# Substitutions in a minibinder against a DoxX family protein

The surface that the binder covers is a largely helical face of a DoxX family protein from a Bryobacterales bacterium. Aromatic and aliphatic side chains make up much of it, with a few polar and charged groups among them. All structures and binding outcomes here are computed predictions, and none has been measured.

Target sequence: MPWRRSRLHQSWLVLTLALTLHVAEGAVRDYLSFYNPLAMSLRDMMLWTWMPTFTFAAWLGGWIAILAVLYGMAWFAAYPARWMVWAAIAYAELMFLYAAAKLGFAIYLQKAIPGVYTAPLLVAASGWLTLEAMHALRPPRRPAA

Starting design, a 79-residue minibinder: SAEHLFKIVVSLVVLRLAYVTQRIADYLEAELEEQEEEEGPDDEEINEALRATREARRAAIAAEEAANQTLREVREELQ

Co-folded model of the target and the binder:
Amino acid sequence: MPWRRSRLHQSWLVLTLALTLHVAEGAVRDYLSFYNPLAMSLRDMMLWTWMPTFTFAAWLGGWIAILAVLYGMAWFAAYPARWMVWAAIAYAELMFLYAAAKLGFAIYLQKAIPGVYTAPLLVAASGWLTLEAMHALRPPRRPAA
Amino acid sequence: SAEHLFKIVVSLVVLRLAYVTQRIADYLEAELEEQEEEEGPDDEEINEALRATREARRAAIAAEEAANQTLREVREELQ
């Protein structure tokens, strides 16, 4: 199919696959056993009283729903409308900020939190999607001959 | 050290956001200048949008310079 040759579509799928691996790392390494006690401690100390906690089913179900939407949106990346280009920028930069925050938090705590091993993959894949979205955003400079 | 790694990560985040902002500003300025040619130079909405776009580019360039300065300082401290 010609849409498999689109670099925007390819970079979107690669980032979504990287996110899939990141969620799988979190599930295998039990990210919630790290996150939930931290959130409860911060609420008990009155530092961040609105910080939510999750059951494993709610956390995983939410990520599966997000991934389903992202894989579904990859279909529309084969026929890139302008809204898809802006969506790609938002997705890539949100994933970048999310991954960078996890890396920063791991450095601050000086330990390997769940998700830290796939976070660099998210940084790299989100960078590729950002670059492809910026290229798709530019109008063609060459006129038709 | 962890402090140096943290500064590097923050600086790289800033550099990437500055890159994205500058590319978006390039696109918006080109589009707004095309609209200015169609609507005339006296359209206040277009002129305000152009001003905001140019301000955003300037801020992104300043952030880029600050991040590069931080990276240079970290490199010197590691020698």

The binder lays its first helix along this face, from L5 against the target's I107 to Y27 against the target's R82, W86 and L137. Between them, the binder's R16 forms a salt bridge with the target's E93. Each candidate carries substitutions in this helix and is compared with the best design so far, initially the starting design.

## V13E+R16E

With V13E+R16E, the binder is predicted to end up binding worse. Originally, both binder residues rest against the target's F96, and R16 also pairs with E93 and hydrogen-bonds to S126, T130 and the backbone of V123. The candidate has no reliable placement on the target. Carboxylates beside an aromatic ring and an acidic residue are a plausible cause, although the two substitutions cannot be judged separately.

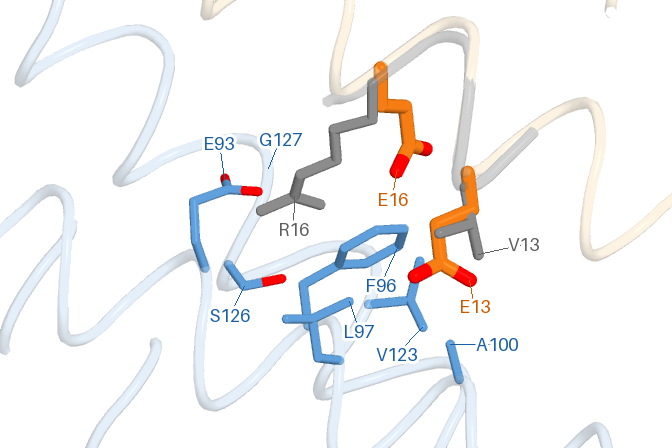
V13E+R16E, overlaid on the earlier pose near the target's E93, F96 and S126, with old side chains gray, new ones orange and target residues blue. In every panel, a dashed line is a polar contact in that particular model; the text counts only contacts that most of the models share.

## L5A+Y27L

L5A+Y27L seems to hurt predicted binding. The binder's L5 touches the target's I107, while its Y27 lies against R82, W86 and L137 and hydrogen-bonds to R82. Alanine shortens the first side chain, and leucine gives up the ring and hydroxyl of the second. Either loss could matter, but the candidate's position is too uncertain to read new contacts.

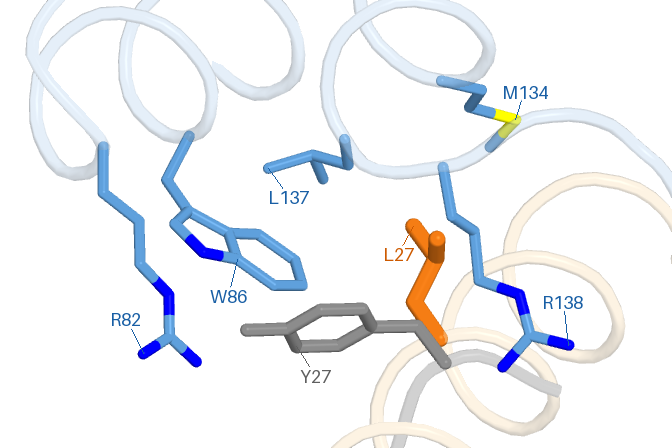
Y27L beside the target's R82, W86 and L137.

## L5V

Given L5V, predicted binding drops. Valine is still hydrophobic, but it is shorter than leucine and less suited to a helix. No dependable bound arrangement emerges, so lost reach toward the target's I107 is only an inference.

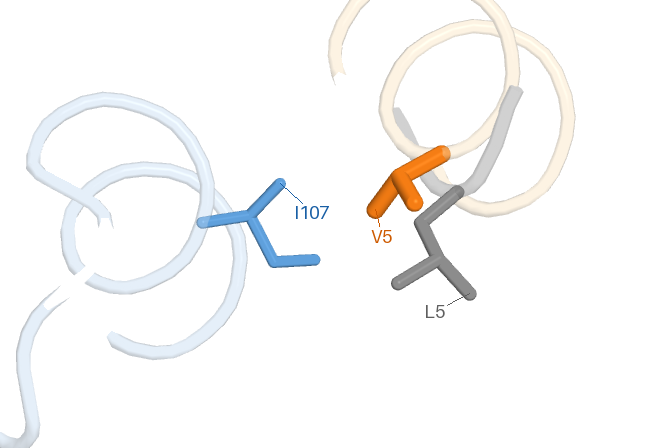
L5V, overlaid on the earlier pose next to the target's I107.

## V20Y

As for V20Y, the modelled binder ends up binding worse. Its V20 sits against the target's E93 and M134. A tyrosine ring may be too bulky for that space, though the prediction cannot position the candidate firmly enough to show a clash.

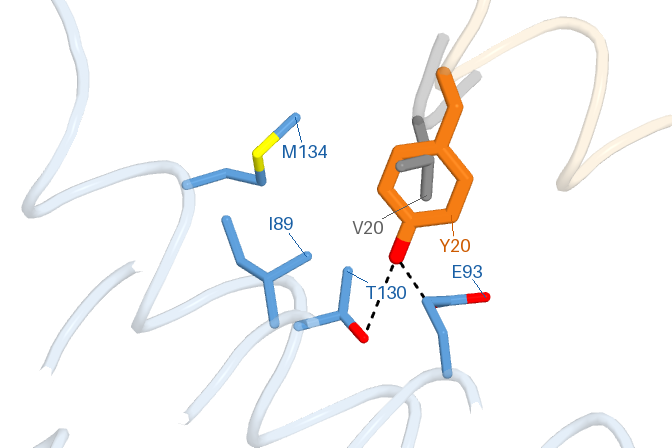
V20Y among the target's I89, E93, T130 and M134.

## L5K+V9R

L5K+V9R appears to weaken computed binding. Before the change, the binder's L5 leans on the target's I107, and its V9 just grazes A100 and I107. Afterward, the docking is uncertain. These nonpolar target residues offer no partner for a positive charge, which may explain the pair's result.

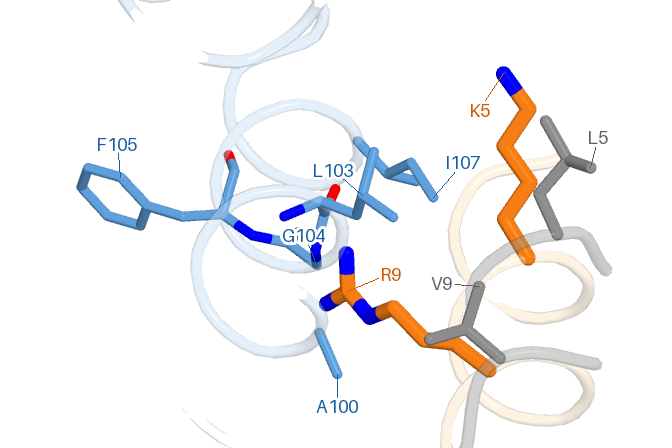
L5K+V9R, superimposed on the earlier pose near the target's A100, L103 and I107.

## Y27K

Predicted binding falls with Y27K, and the binder has no trustworthy placement. Lysine lacks the flat ring that tyrosine sets against the target's W86 and L137. It would also put a positive charge near the target's R82, in place of a hydrogen-bonding partner. Both effects could contribute.

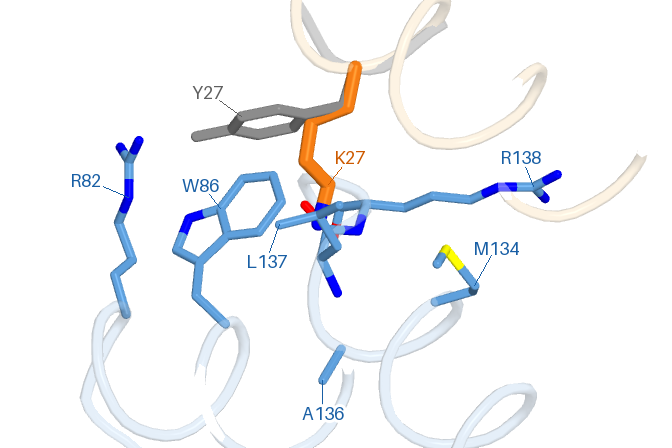
Y27K, overlaid on the earlier pose beside the target's R82, W86 and L137.

## V9L

With V9L, the binder is expected to bind far better. Where valine only brushes the target's A100 and I107, leucine settles against A100 and L103. Its extra reach probably fills a nonpolar gap, and leucine also favors a helix. V9L is carried forward in the new best design so far.

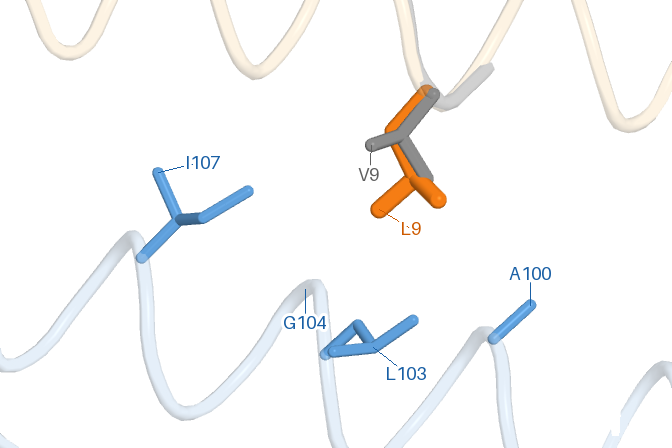
V9L with the target's A100, L103, G104 and I107.

## L12F

L12F seems not to matter for predicted binding. Leucine and phenylalanine alike make only marginal contact with the target's F96, so the larger ring gains little here. Elsewhere, the binder's R16 stops packing against the target's S126. The substitution is not kept at this step.

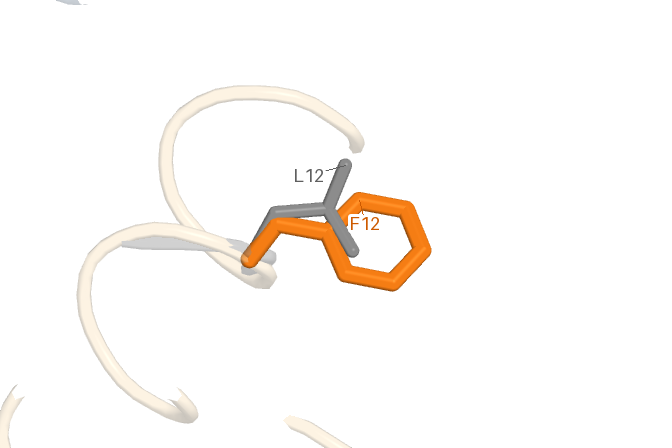
L12F on the binder, with no target residue close enough to be drawn.

## V20N

Given V20N, computed binding drops sharply. Valine rests on the target's E93 and M134, whereas asparagine hydrogen-bonds to E93 and still touches M134. The binder's I24 also gains contact with M134, so the contacts alone do not explain the loss. Perhaps shielding a polar amide from water costs more than the new bond returns. Together with V20Y, this suggests a preference for a compact, nonpolar side chain.

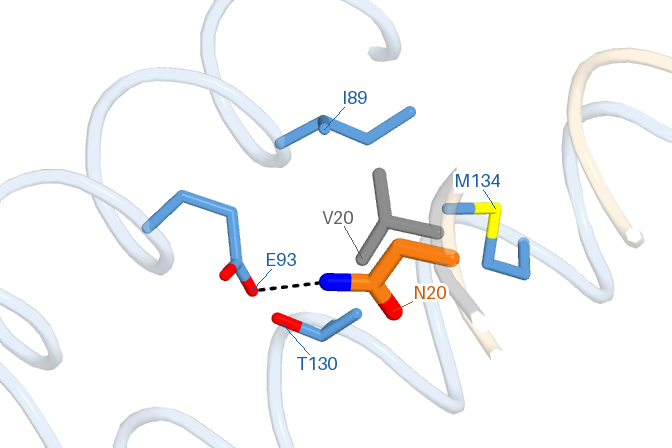
V20N near the target's E93, T130 and M134.

## E34L

As for E34L, the binder ends up with better predicted binding. Glutamate has no persistent target contact here, and leucine only skims R141 in the target's proline- and arginine-rich loop. So light a touch hardly explains the gain, and the cause remains unclear. E34L joins V9L in the best design so far.

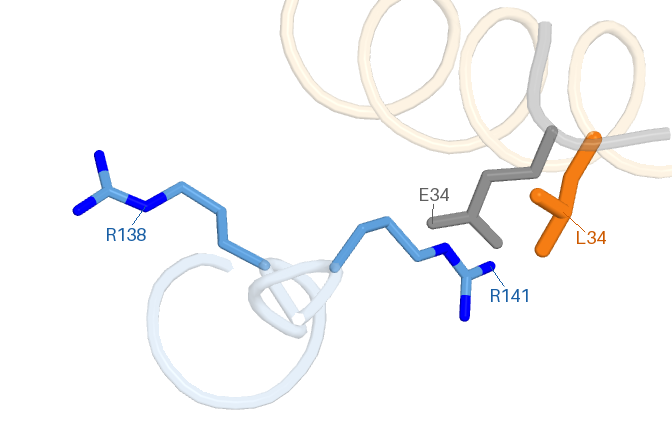
E34L near the target's R138 and R141.

## F6Y+Y27W

F6Y+Y27W looks harmful to modelled binding. In the best design so far, the binder's F6 lies against the target's G104, I107 and Y108, but tyrosine there scarcely reaches I107. Tryptophan at binder position 27 keeps the target's W86 and L137 and loses P139. The binder's R16 also loses its packing on the target's S126. Both sites seem sensitive to ring shape, though neither substitution is tested alone.

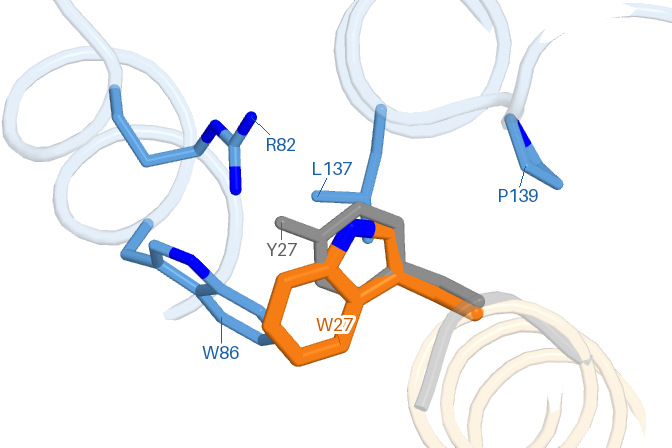
Y27W with the target's R82, W86, L137 and P139.

## S11A

Predicted binding stays level with S11A. Neither serine nor alanine makes a lasting contact with the target, so the interface has little to gain or lose. The binder keeps S11.

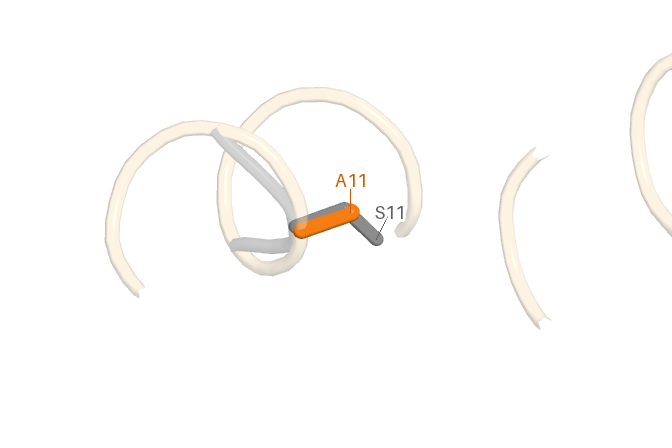
S11A on the binder, with no target residue near enough to appear.

## R16L

With R16L, the binder is predicted to bind far worse. Arginine supplies the salt bridge to the target's E93, packs on F96, and hydrogen-bonds to S126, T130 and the backbone at A92, V123 and S126. The leucine candidate finds no convincing pose. Leucine can make none of those polar interactions, so it probably leaves the target's polar groups covered but unpartnered.

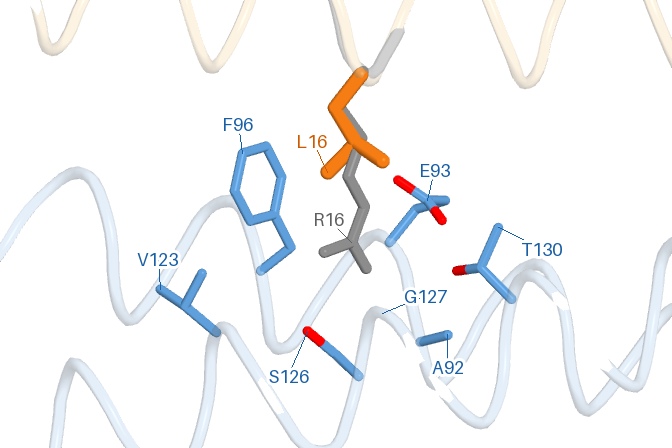
R16L, overlaid on the earlier pose among the target's E93, F96, S126 and T130.

## Y19E+Y27L

Y19E+Y27L seems to hurt predicted binding badly. The binder's Y19 covers the target's L131 and M134, and its Y27 covers W86, L137 and P139. With both rings gone, the complex cannot be modelled with confidence. Glutamate is a poor chemical match for a greasy patch and leucine offers less surface than tyrosine, but their shares of the loss are unknown.

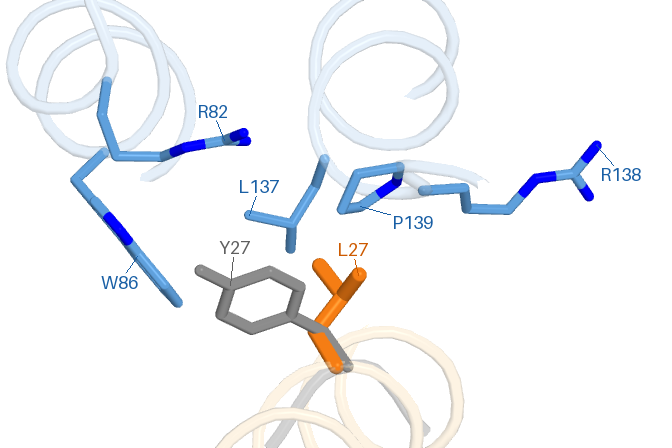
Y27L, superimposed on the earlier pose near the target's W86, L137 and P139.

## A2N+E31L

Given A2N+E31L, computed binding holds about level. The binder's A2 hardly meets the target's I107 and Q110, while asparagine hydrogen-bonds to Q110 and the backbone of I107. Leucine at binder position 31 reaches the target's P140, where glutamate has no regular contact. Meanwhile, the binder's R16 loses its packing on the target's S126. New contacts at the edges need not yield a net gain, and neither substitution is kept.

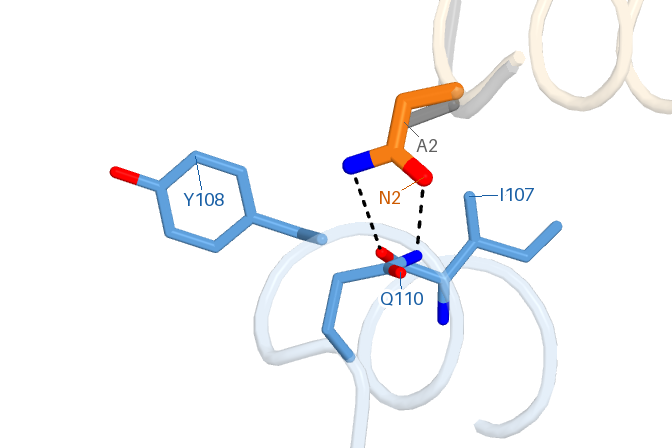
A2N beside the target's I107, Y108 and Q110.

## Y19M

As for Y19M, the modelled binder ends up binding much worse. Tyrosine lies across the target's L131 and M134, but methionine holds no stable contact, and the binder's V20 also loses its packing on the target's E93. Hydrophobicity alone seems insufficient here, and a broad, rigid ring may be what spans the patch.

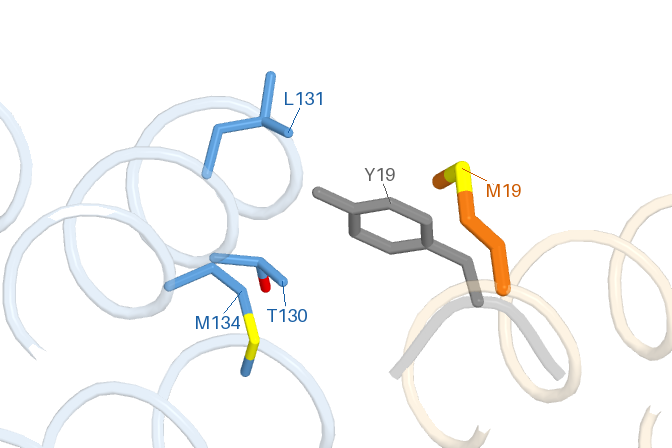
Y19M near the target's T130, L131 and M134.

## L12F+R16H

L12F+R16H appears to help predicted binding. Phenylalanine now packs against the target's F96 and V123, where leucine only grazes F96. Histidine gives up arginine's salt bridge and wider hydrogen-bond network, but it hydrogen-bonds to the target's E93 and rests on E93, F96 and T130. The binder's V20 loses its contact with E93.

Unlike leucine, histidine retains a polar partner for the target's E93, and its shorter side chain may let the binder's F12 approach. L12F alone makes little predicted difference and R16H is untested alone, so the credit belongs to the pair. Both enter the best design so far.

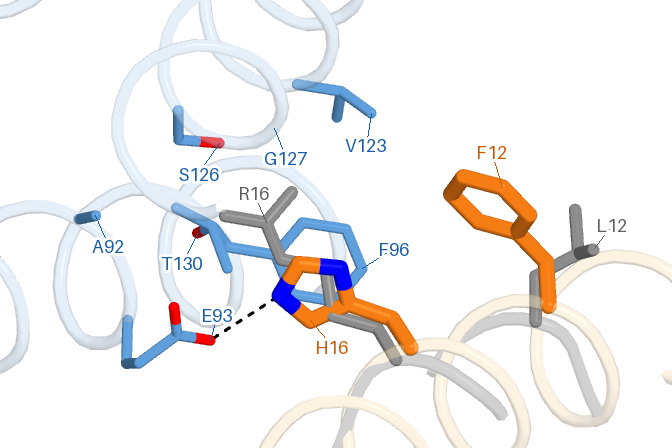
L12F+R16H with the target's E93, F96, V123 and T130.

## L9M+Y19I

Predicted binding falls steeply with L9M+Y19I. Methionine preserves leucine's contact with the target's L103, but isoleucine loses tyrosine's hold on L131 and M134. The binder's F12 also leaves the target's V123, while its R23 gains a hydrogen bond to the backbone of the target's M134. The resemblance to Y19M points toward the missing ring, although L9M may contribute. Neither substitution is kept.

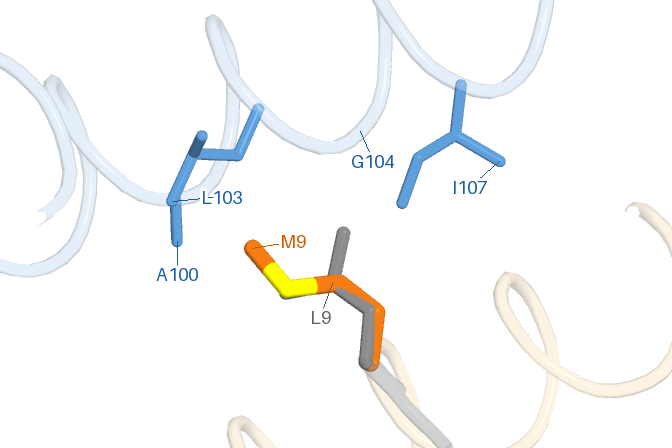
L9M beside the target's A100, L103, G104 and I107.

## The final design

The best design overall carries V9L+L12F+R16H+E34L. It is predicted to bind far better than the starting design, and its interface is modelled with confidence.

Final sequence: SAEHLFKILVSFVVLHLAYVTQRIADYLEAELELQEEEEGPDDEEINEALRATREARRAAIAAEEAANQTLREVREELQ

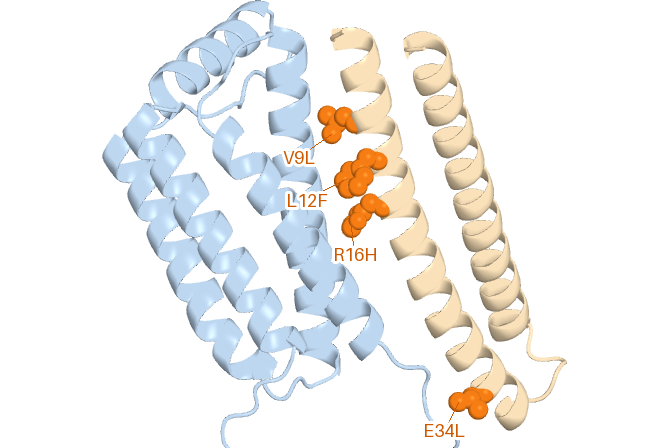
The final complex, with the target pale blue, the binder pale orange and side chains that differ from the start shown as orange spheres.

## What this target wants from a binder

The predictions favor a helix with well-fitted nonpolar side chains around a polar center. At one end, the binder's L5, F6 and L9 cover the target's L103, G104, I107 and Y108. Leucine at binder position 9 gives the clearest single gain, while candidates that shorten position 5 or bring charge to this patch fare worse.

In the middle, the binder's F12 and V13 meet the target's F96. Binder position 16 appears to need a hydrogen-bond donor for the target's E93, with histidine favored in combination with F12. Binder position 20 does best as valine, compared with bulky tyrosine or polar asparagine.

Farther along, the predictions favor tyrosine at binder position 19, against the target's L131 and M134, and at position 27, against R82, W86 and L137. Every candidate that replaces either tyrosine is predicted to bind worse. Leucine is favored over glutamate at binder position 34, which in the final design lies against the target's P140 and R142.

The changes to avoid, on these predictions, are removing those tyrosine rings, putting charges against nonpolar patches, and leaving the target's E93 without a polar partner.